Mutational analysis of a nanobody against a DUF6968 domain-containing protein

The target was a DUF6968 domain-containing protein from Hyphomicrobiales.

Target sequence: MLIAHRDLTFVTASKDTLKVPVCLFAPEGSDKHWWCRYTIGWPDGTYASKGYGVDQFQAIWHTMQKIGSDIYFSDYHKAGRLYFENSGSGYGFPVPKSARNLLVGDDKRFDG

Starting nanobody, numbered sequentially along the chain: DVQLVESGGGLVQAGGSLRLSCAASGFTFSDYNTYWGRQAPGKGREWVSGILRFDGDGYYADSVKGRFTISRDNAKNTLYLQMNNLKPEDTALYYCARRDRDDLNQDYWGQGTQVTVSS

Co-folded model of the target and the binder:
């Protein structure tokens, strides 16, 4: 079940724009083994993965951090052609502490 | 088998130019995000320049912007790195690499070609 969705924007070399949908799915699991699936609809193919936690909250939190990390380490971010709302304003996802030095724009205002 | 074979390295004076080539077998360059990296003696690997599969546009680390140009020849299945205005700090083993589309932690890379820039 989809629980959250956000469109990022990718700017092509010809200056057209494409949507990059980021989808987060409801936690699955039981006891102390929970996970959330997510997808990132990159321009050349959808990436799918999941984050894990001991309960539903931790699974969601870790998965959001994984999404943030995947975006900042992506070739699309490195190419300077990916944004959310405004170029350079960040993407609005948390990142692990080890990745905080990569943040741009409004993302720098979050502790992680 | 996926293979990446770099060539075109050598010794060059500061201010000079060099063109690296990377021939691929076992896959088609235009199907993947690909890049050049380098490793100077005693240092970690540094990402230098990449090319997006989607539209073939090149992008660059700040340290090489304006001096290096990445390109791809789809007919020859070859990736290039044109290096101009070379500096001694560009001295490194240069390698080309391919991202995996299914596992973002799996890159394939070649053995590299040595570039040495004398002062």
């Amino acid at each position: 079940m989809l629980i959250a969705h956000r469109d990022l924007t990718f700017v092509t070399a010809s200056k057209d724009t494409l949507k990059v949908p980021v989808c987060l799915f409801a936690p699955e699991g039981s006891d102390k083994h929970w996970w959330c699936r997510y997808t990132i609809g990159w321009p050349d193919g959808t990436y799918a993965s999941k984050g894990y936690g001991v309960d539903q909250f931790q699974a969601i939190w870790h998965t959001m951090q994984k999404i943030g990390s995947d975006i900042y380490f992506s070739d699309y971010h490195k190419a300077g052609r990916l944004y959310f709302e405004n170029s350079g304003s960040g993407y609005g996802f948390p990142v692990p502490k080890s990745a905080r030095n990569l943040l741009v724009g409004d993302d720098k205002r979050f502790d992680g | 088998d996926v293979q990446l074979v770099e060539s075109g390295g050598g010794l060059v004076q500061a201010g000079g130019s060099l063109r690296l080539s990377c021939a691929a077998s076992g896959f088609t360059f235009s199907d993947y995000n690909t890049y050049w990296g380098r490793q100077a003696p005693g240092k970690g690997r540094e990402w230098v320049s990449g090319i997006l599969r989607f539209d073939g546009d090149g992008y660059y680390a700040d340290s090489v912007k304006g001096r290096f140009t990445i390109s791809r020849d789809n007919a020859k299945n070859t990736l290039y790195l044109q290096m101009n205005n070379l500096k001694p700090e560009d001295t490194a083993l240069y390698y080309c690499a391919r991202r995996d589309r299914d596992d973002l932690n799996q890159d394939y890379w070649g053995q590299g070609t040595q570039v040495t820039v004398s002062s």

All structures and outcomes below were predicted computationally, and none was tested experimentally.

(1) The first mutant carried L104P in CDR3 of the nanobody, where leucine rested against target Y47. It was predicted to bind about as well as the starting sequence, which remained the parent sequence. Proline also lay against Y47, suggesting that this contact did not specifically require leucine.

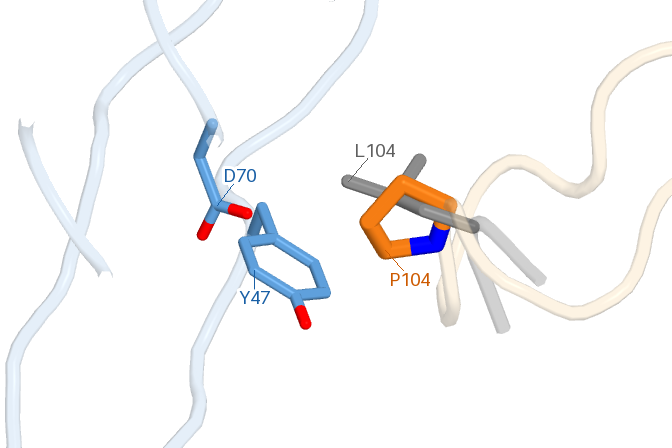
L104P near target Y47 and D70, with the old side chain in gray, the new one in orange and target residues in blue. Throughout, dashed lines are the polar contacts of just the one model drawn; the description keeps to bonds found in a majority of the models.

(2) F54I replaced a CDR2 phenylalanine that contacted target F10, T12, L18 and P43. The mutant was a better predicted binder and became the parent sequence. Isoleucine kept only the contacts with F10 and P43, so a compact hydrophobic side chain may have fitted this largely nonpolar patch more comfortably than the broader ring.

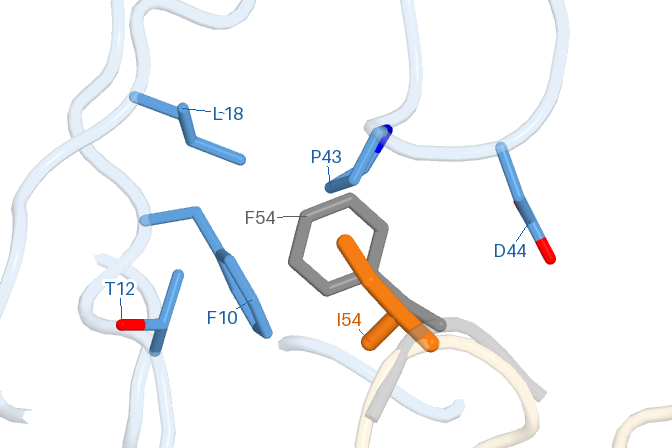
F54I with target F10, T12, L18, P43 and D44.

(3) D102Y+N105L altered two CDR3 residues that had no persistent contact with the target. The pair was predicted to bind worse and was dropped. Y102 only grazed target T46 and Y47, and L105 found no lasting partner. These contacts did not explain the loss, nor could it be assigned to either mutation.

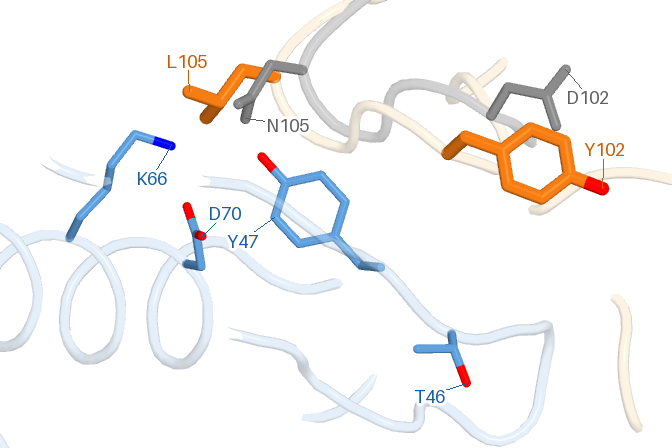
D102Y+N105L with target T46, Y47, K66 and D70.

(4) Y59F+L104H changed a CDR2 tyrosine that hydrogen-bonded to target D75 and lay against D75, K78 and A79, along with the leucine beside target Y47. Predicted binding was essentially unchanged, and the parent sequence was kept. Both new residues preserved the packing, although F59 lacked the hydrogen bond. The hydroxyl therefore appeared dispensable, unless H104 offset its loss.

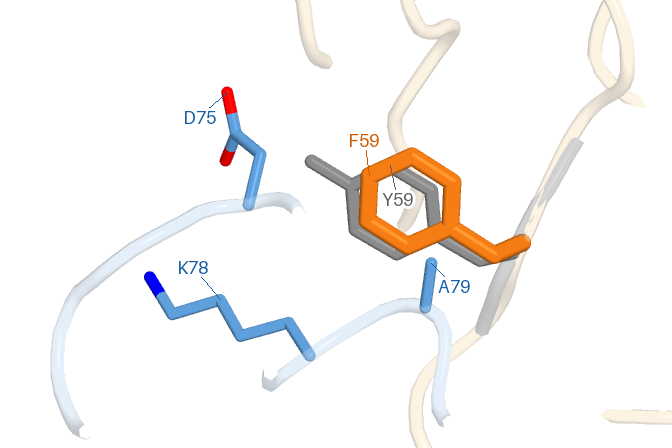
Y59F with target D75, K78 and A79.

(5) In CDR1, N33H replaced an asparagine that formed hydrogen bonds with target D75 and Y76. The mutation was predicted to destabilize the complex severely and was rejected. No reliable binding pose emerged. The larger imidazole ring probably could not reproduce the hydrogen-bonding geometry of the small amide.

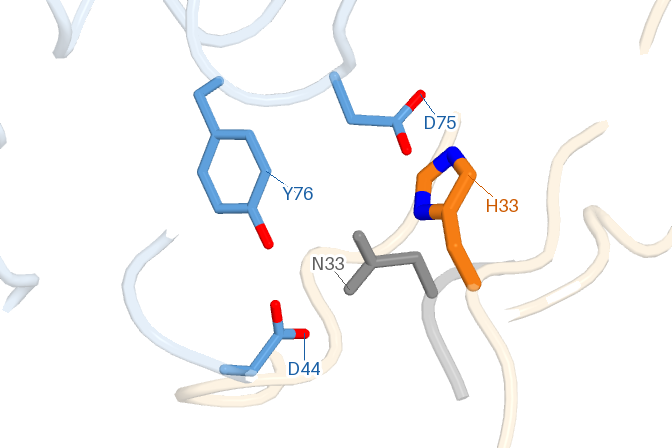
N33H with target D44, D75 and Y76.

(6) L52K altered the CDR2 leucine that sat among target F10, D75, Y76 and A79. This mutant was a far poorer predicted binder and was discarded. It could not be placed on the target with confidence, plausibly because burying a charged group against aromatic side chains is costly.

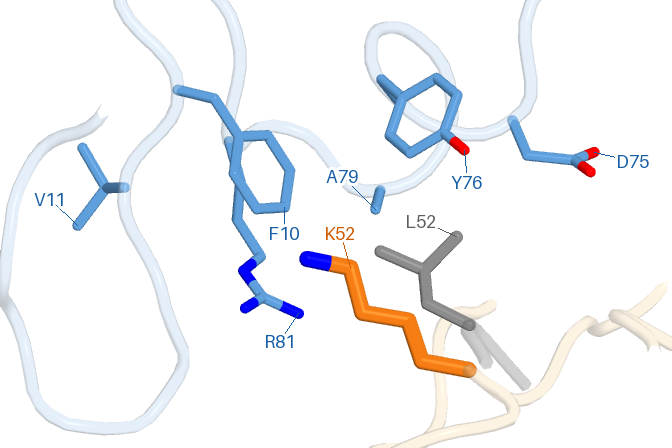
L52K laid onto the parent pose, with target F10, D75, Y76, A79 and R81.

(7) N105A shortened a CDR3 asparagine that made no sustained contact with the target. The mutation was predicted to be roughly neutral for binding and was not retained. Alanine was likewise unengaged, consistent with this side chain contributing little in that parent sequence.

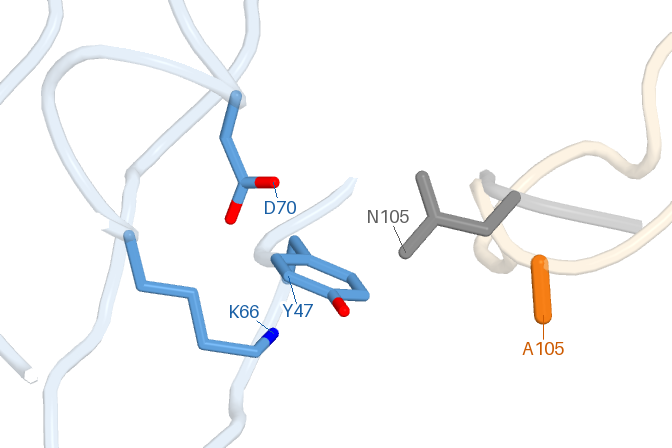
N105A with target Y47, K66 and D70.

(8) L52R+D55M combined two CDR2 mutations. The leucine contacted target F10, D75, Y76 and A79, while the aspartate touched target A13, hydrogen-bonded to its backbone and formed a salt bridge with target R81. The mutant was predicted to bind far worse and was rejected. Its pose was uncertain. A charge at position 52 may have been enough to cause this, as with L52K, although methionine also could not maintain the salt bridge.

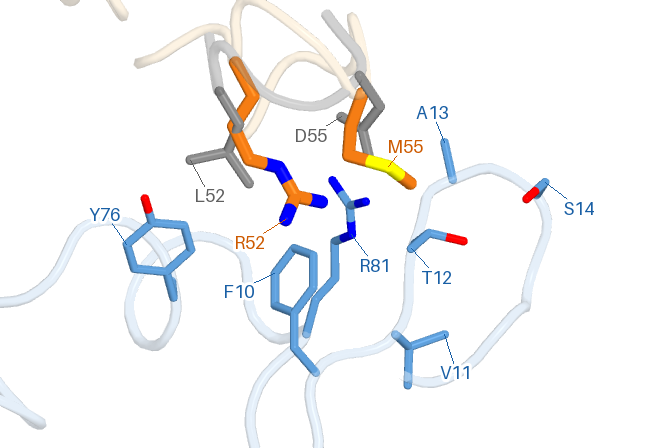
L52R+D55M laid onto the parent pose, with target F10, A13, Y76 and R81.

(9) I54R replaced the CDR2 isoleucine lying against target F10 and P43. The result was a poorer predicted binder, so isoleucine stayed. Arginine touched target L18 and P43 and hydrogen-bonded to the P43 backbone, but lost F10. The new bond apparently did not make up for placing a long, charged side chain on a nonpolar patch.

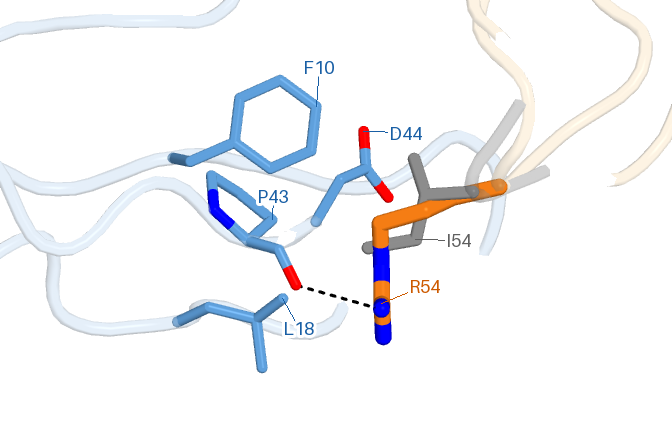
I54R with target F10, L18, P43 and D44.

(10) L52I+Y59R changed the CDR2 leucine next to target F10, D75, Y76 and A79, and the tyrosine that hydrogen-bonded to target D75 and lay along K78 and A79. Together they were predicted to destabilize the complex greatly, and neither was kept. No dependable pose was obtained. Branching closer to the backbone at position 52 may have disturbed packing, or target K78 may have repelled R59, but the two effects were not separated.

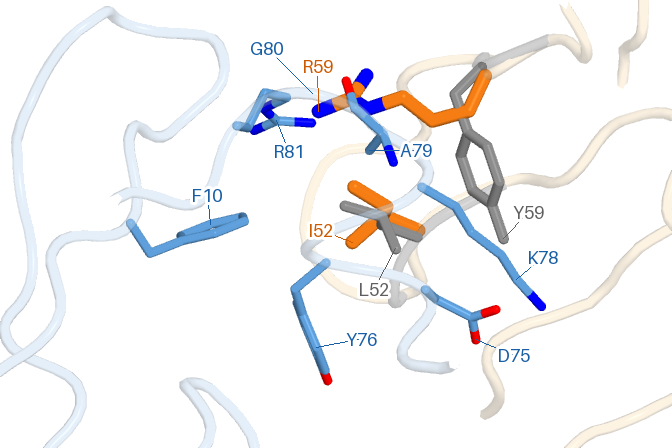
L52I+Y59R laid onto the parent pose, with target F10, D75, Y76, K78 and A79.

(11) R99P replaced a CDR3 arginine that lay against target D75 and formed a salt bridge with it, while also sitting near the like-charged target K78. The mutant was predicted to bind much worse and was discarded. Proline made no lasting contact with the target. Loss of the salt bridge was a likely cause, though proline could also have distorted the base of the loop.

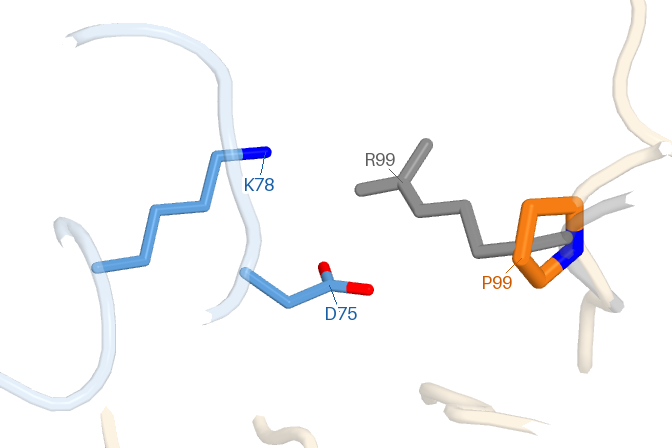
R99P with target D75 and K78.

(12) D57S altered a CDR2 aspartate that touched target A13. It was predicted to stabilize the complex and joined F54I in the parent sequence. Serine formed a hydrogen bond with target R81, already the partner of nanobody D55. A small neutral hydroxyl may have suited this position better than a second carboxylate close to D55.

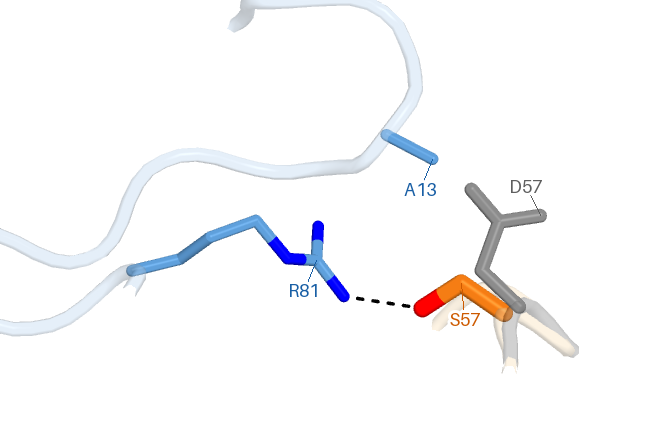
D57S with target A13 and R81.

(13) D55E lengthened the CDR2 aspartate that paired with target R81 and engaged target A13 through packing and a backbone hydrogen bond. This mutant was a poorer predicted binder and was set aside. Glutamate kept all these interactions, but the hydrogen bond between nanobody S57 and R81 disappeared. The extra methylene probably shifted the arrangement around the arginine.

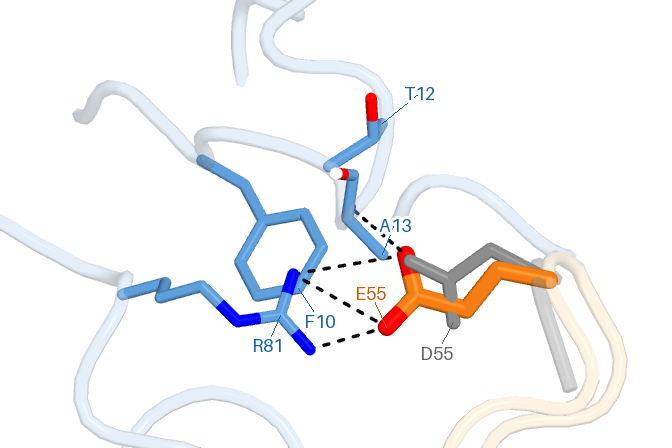
D55E with target F10, T12, A13 and R81.

(14) In CDR3, L104P+D107S changed the leucine against target Y47 and an aspartate with no persistent target contact. The mutant was predicted to bind better, and both mutations entered the parent sequence. P104 stayed on Y47, and S107 remained unengaged. Elsewhere, nanobody D103 gained contact with Y47 and nanobody N105 hydrogen-bonded to target D70, while nanobody N33 lost its packing against target D75. Because L104P alone had been neutral in an earlier background, D107S or the combination may have repositioned the loop.

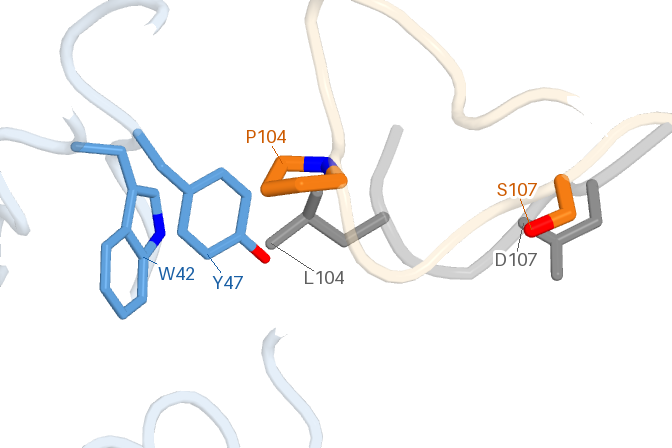
L104P+D107S with target W42 and Y47.

(15) D102V+D103W replaced two CDR3 aspartates, of which the first brushed target Y47 and the second rested against it. The pair was predicted to destabilize the complex and was not adopted. Valine and tryptophan made much the same contacts as before. They may have exposed hydrophobic surface without adding useful packing, but their individual roles were unresolved.

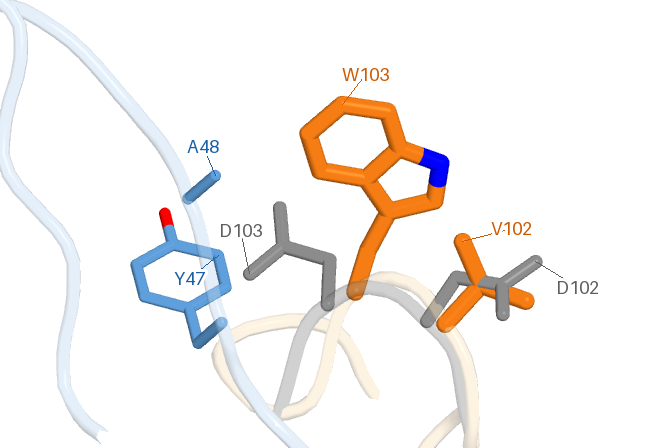
D102V+D103W with target Y47 and A48.

(16) N33W replaced the CDR1 asparagine, which in this parent sequence hydrogen-bonded to target D44, D75 and Y76. The mutant was a much poorer predicted binder and was rejected. Its position on the target was poorly defined. As with histidine, a bulky ring seemed unable to substitute for the amide in this polar network.

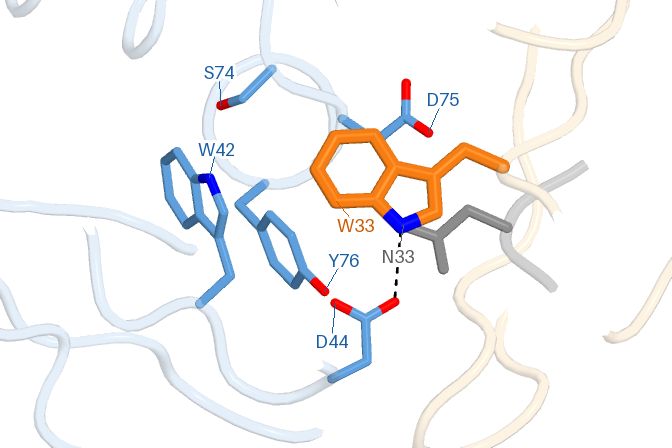
N33W with target W42, D44, S74, D75 and Y76.

The best design carried F54I+D57S+L104P+D107S. It was predicted to bind far better than the starting nanobody, and its interface was modelled with confidence.

Final sequence: DVQLVESGGGLVQAGGSLRLSCAASGFTFSDYNTYWGRQAPGKGREWVSGILRIDGSGYYADSVKGRFTISRDNAKNTLYLQMNNLKPEDTALYYCARRDRDDPNQSYWGQGTQVTVSS

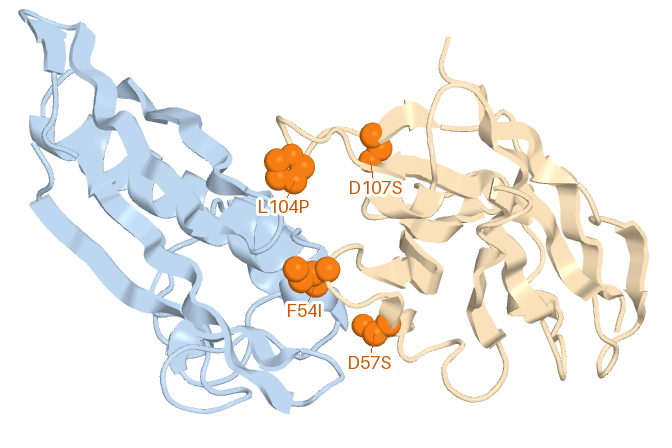
The final complex, with the target in pale blue, the nanobody in pale orange and side chains that differ from the start as orange spheres.

Overall, the predictions favored a binder anchored on the target helix bearing D75 and Y76. This called for a small hydrogen-bonding amide at nanobody position 33, leucine at 52 against target F10 and Y76, and arginine at 99 paired with target D75. An aromatic ring at 59 covered target K78 and A79, and its hydroxyl seemed optional. Beside the helix, the preferred nanobody residues were a compact hydrophobic one at 54 for target F10 and P43, and aspartate at 55 with serine at 57 for target R81.

CDR3 position 104 was more tolerant, since leucine, proline and histidine all reached target Y47, and proline there was favored together with serine at 107. The predictions argued against rings at 33, positive charge at 52 or 54, a longer acid at 55 and proline at 99. They also disfavored the paired replacement of polar residues at 102 and 103, or 102 and 105, with more hydrophobic ones.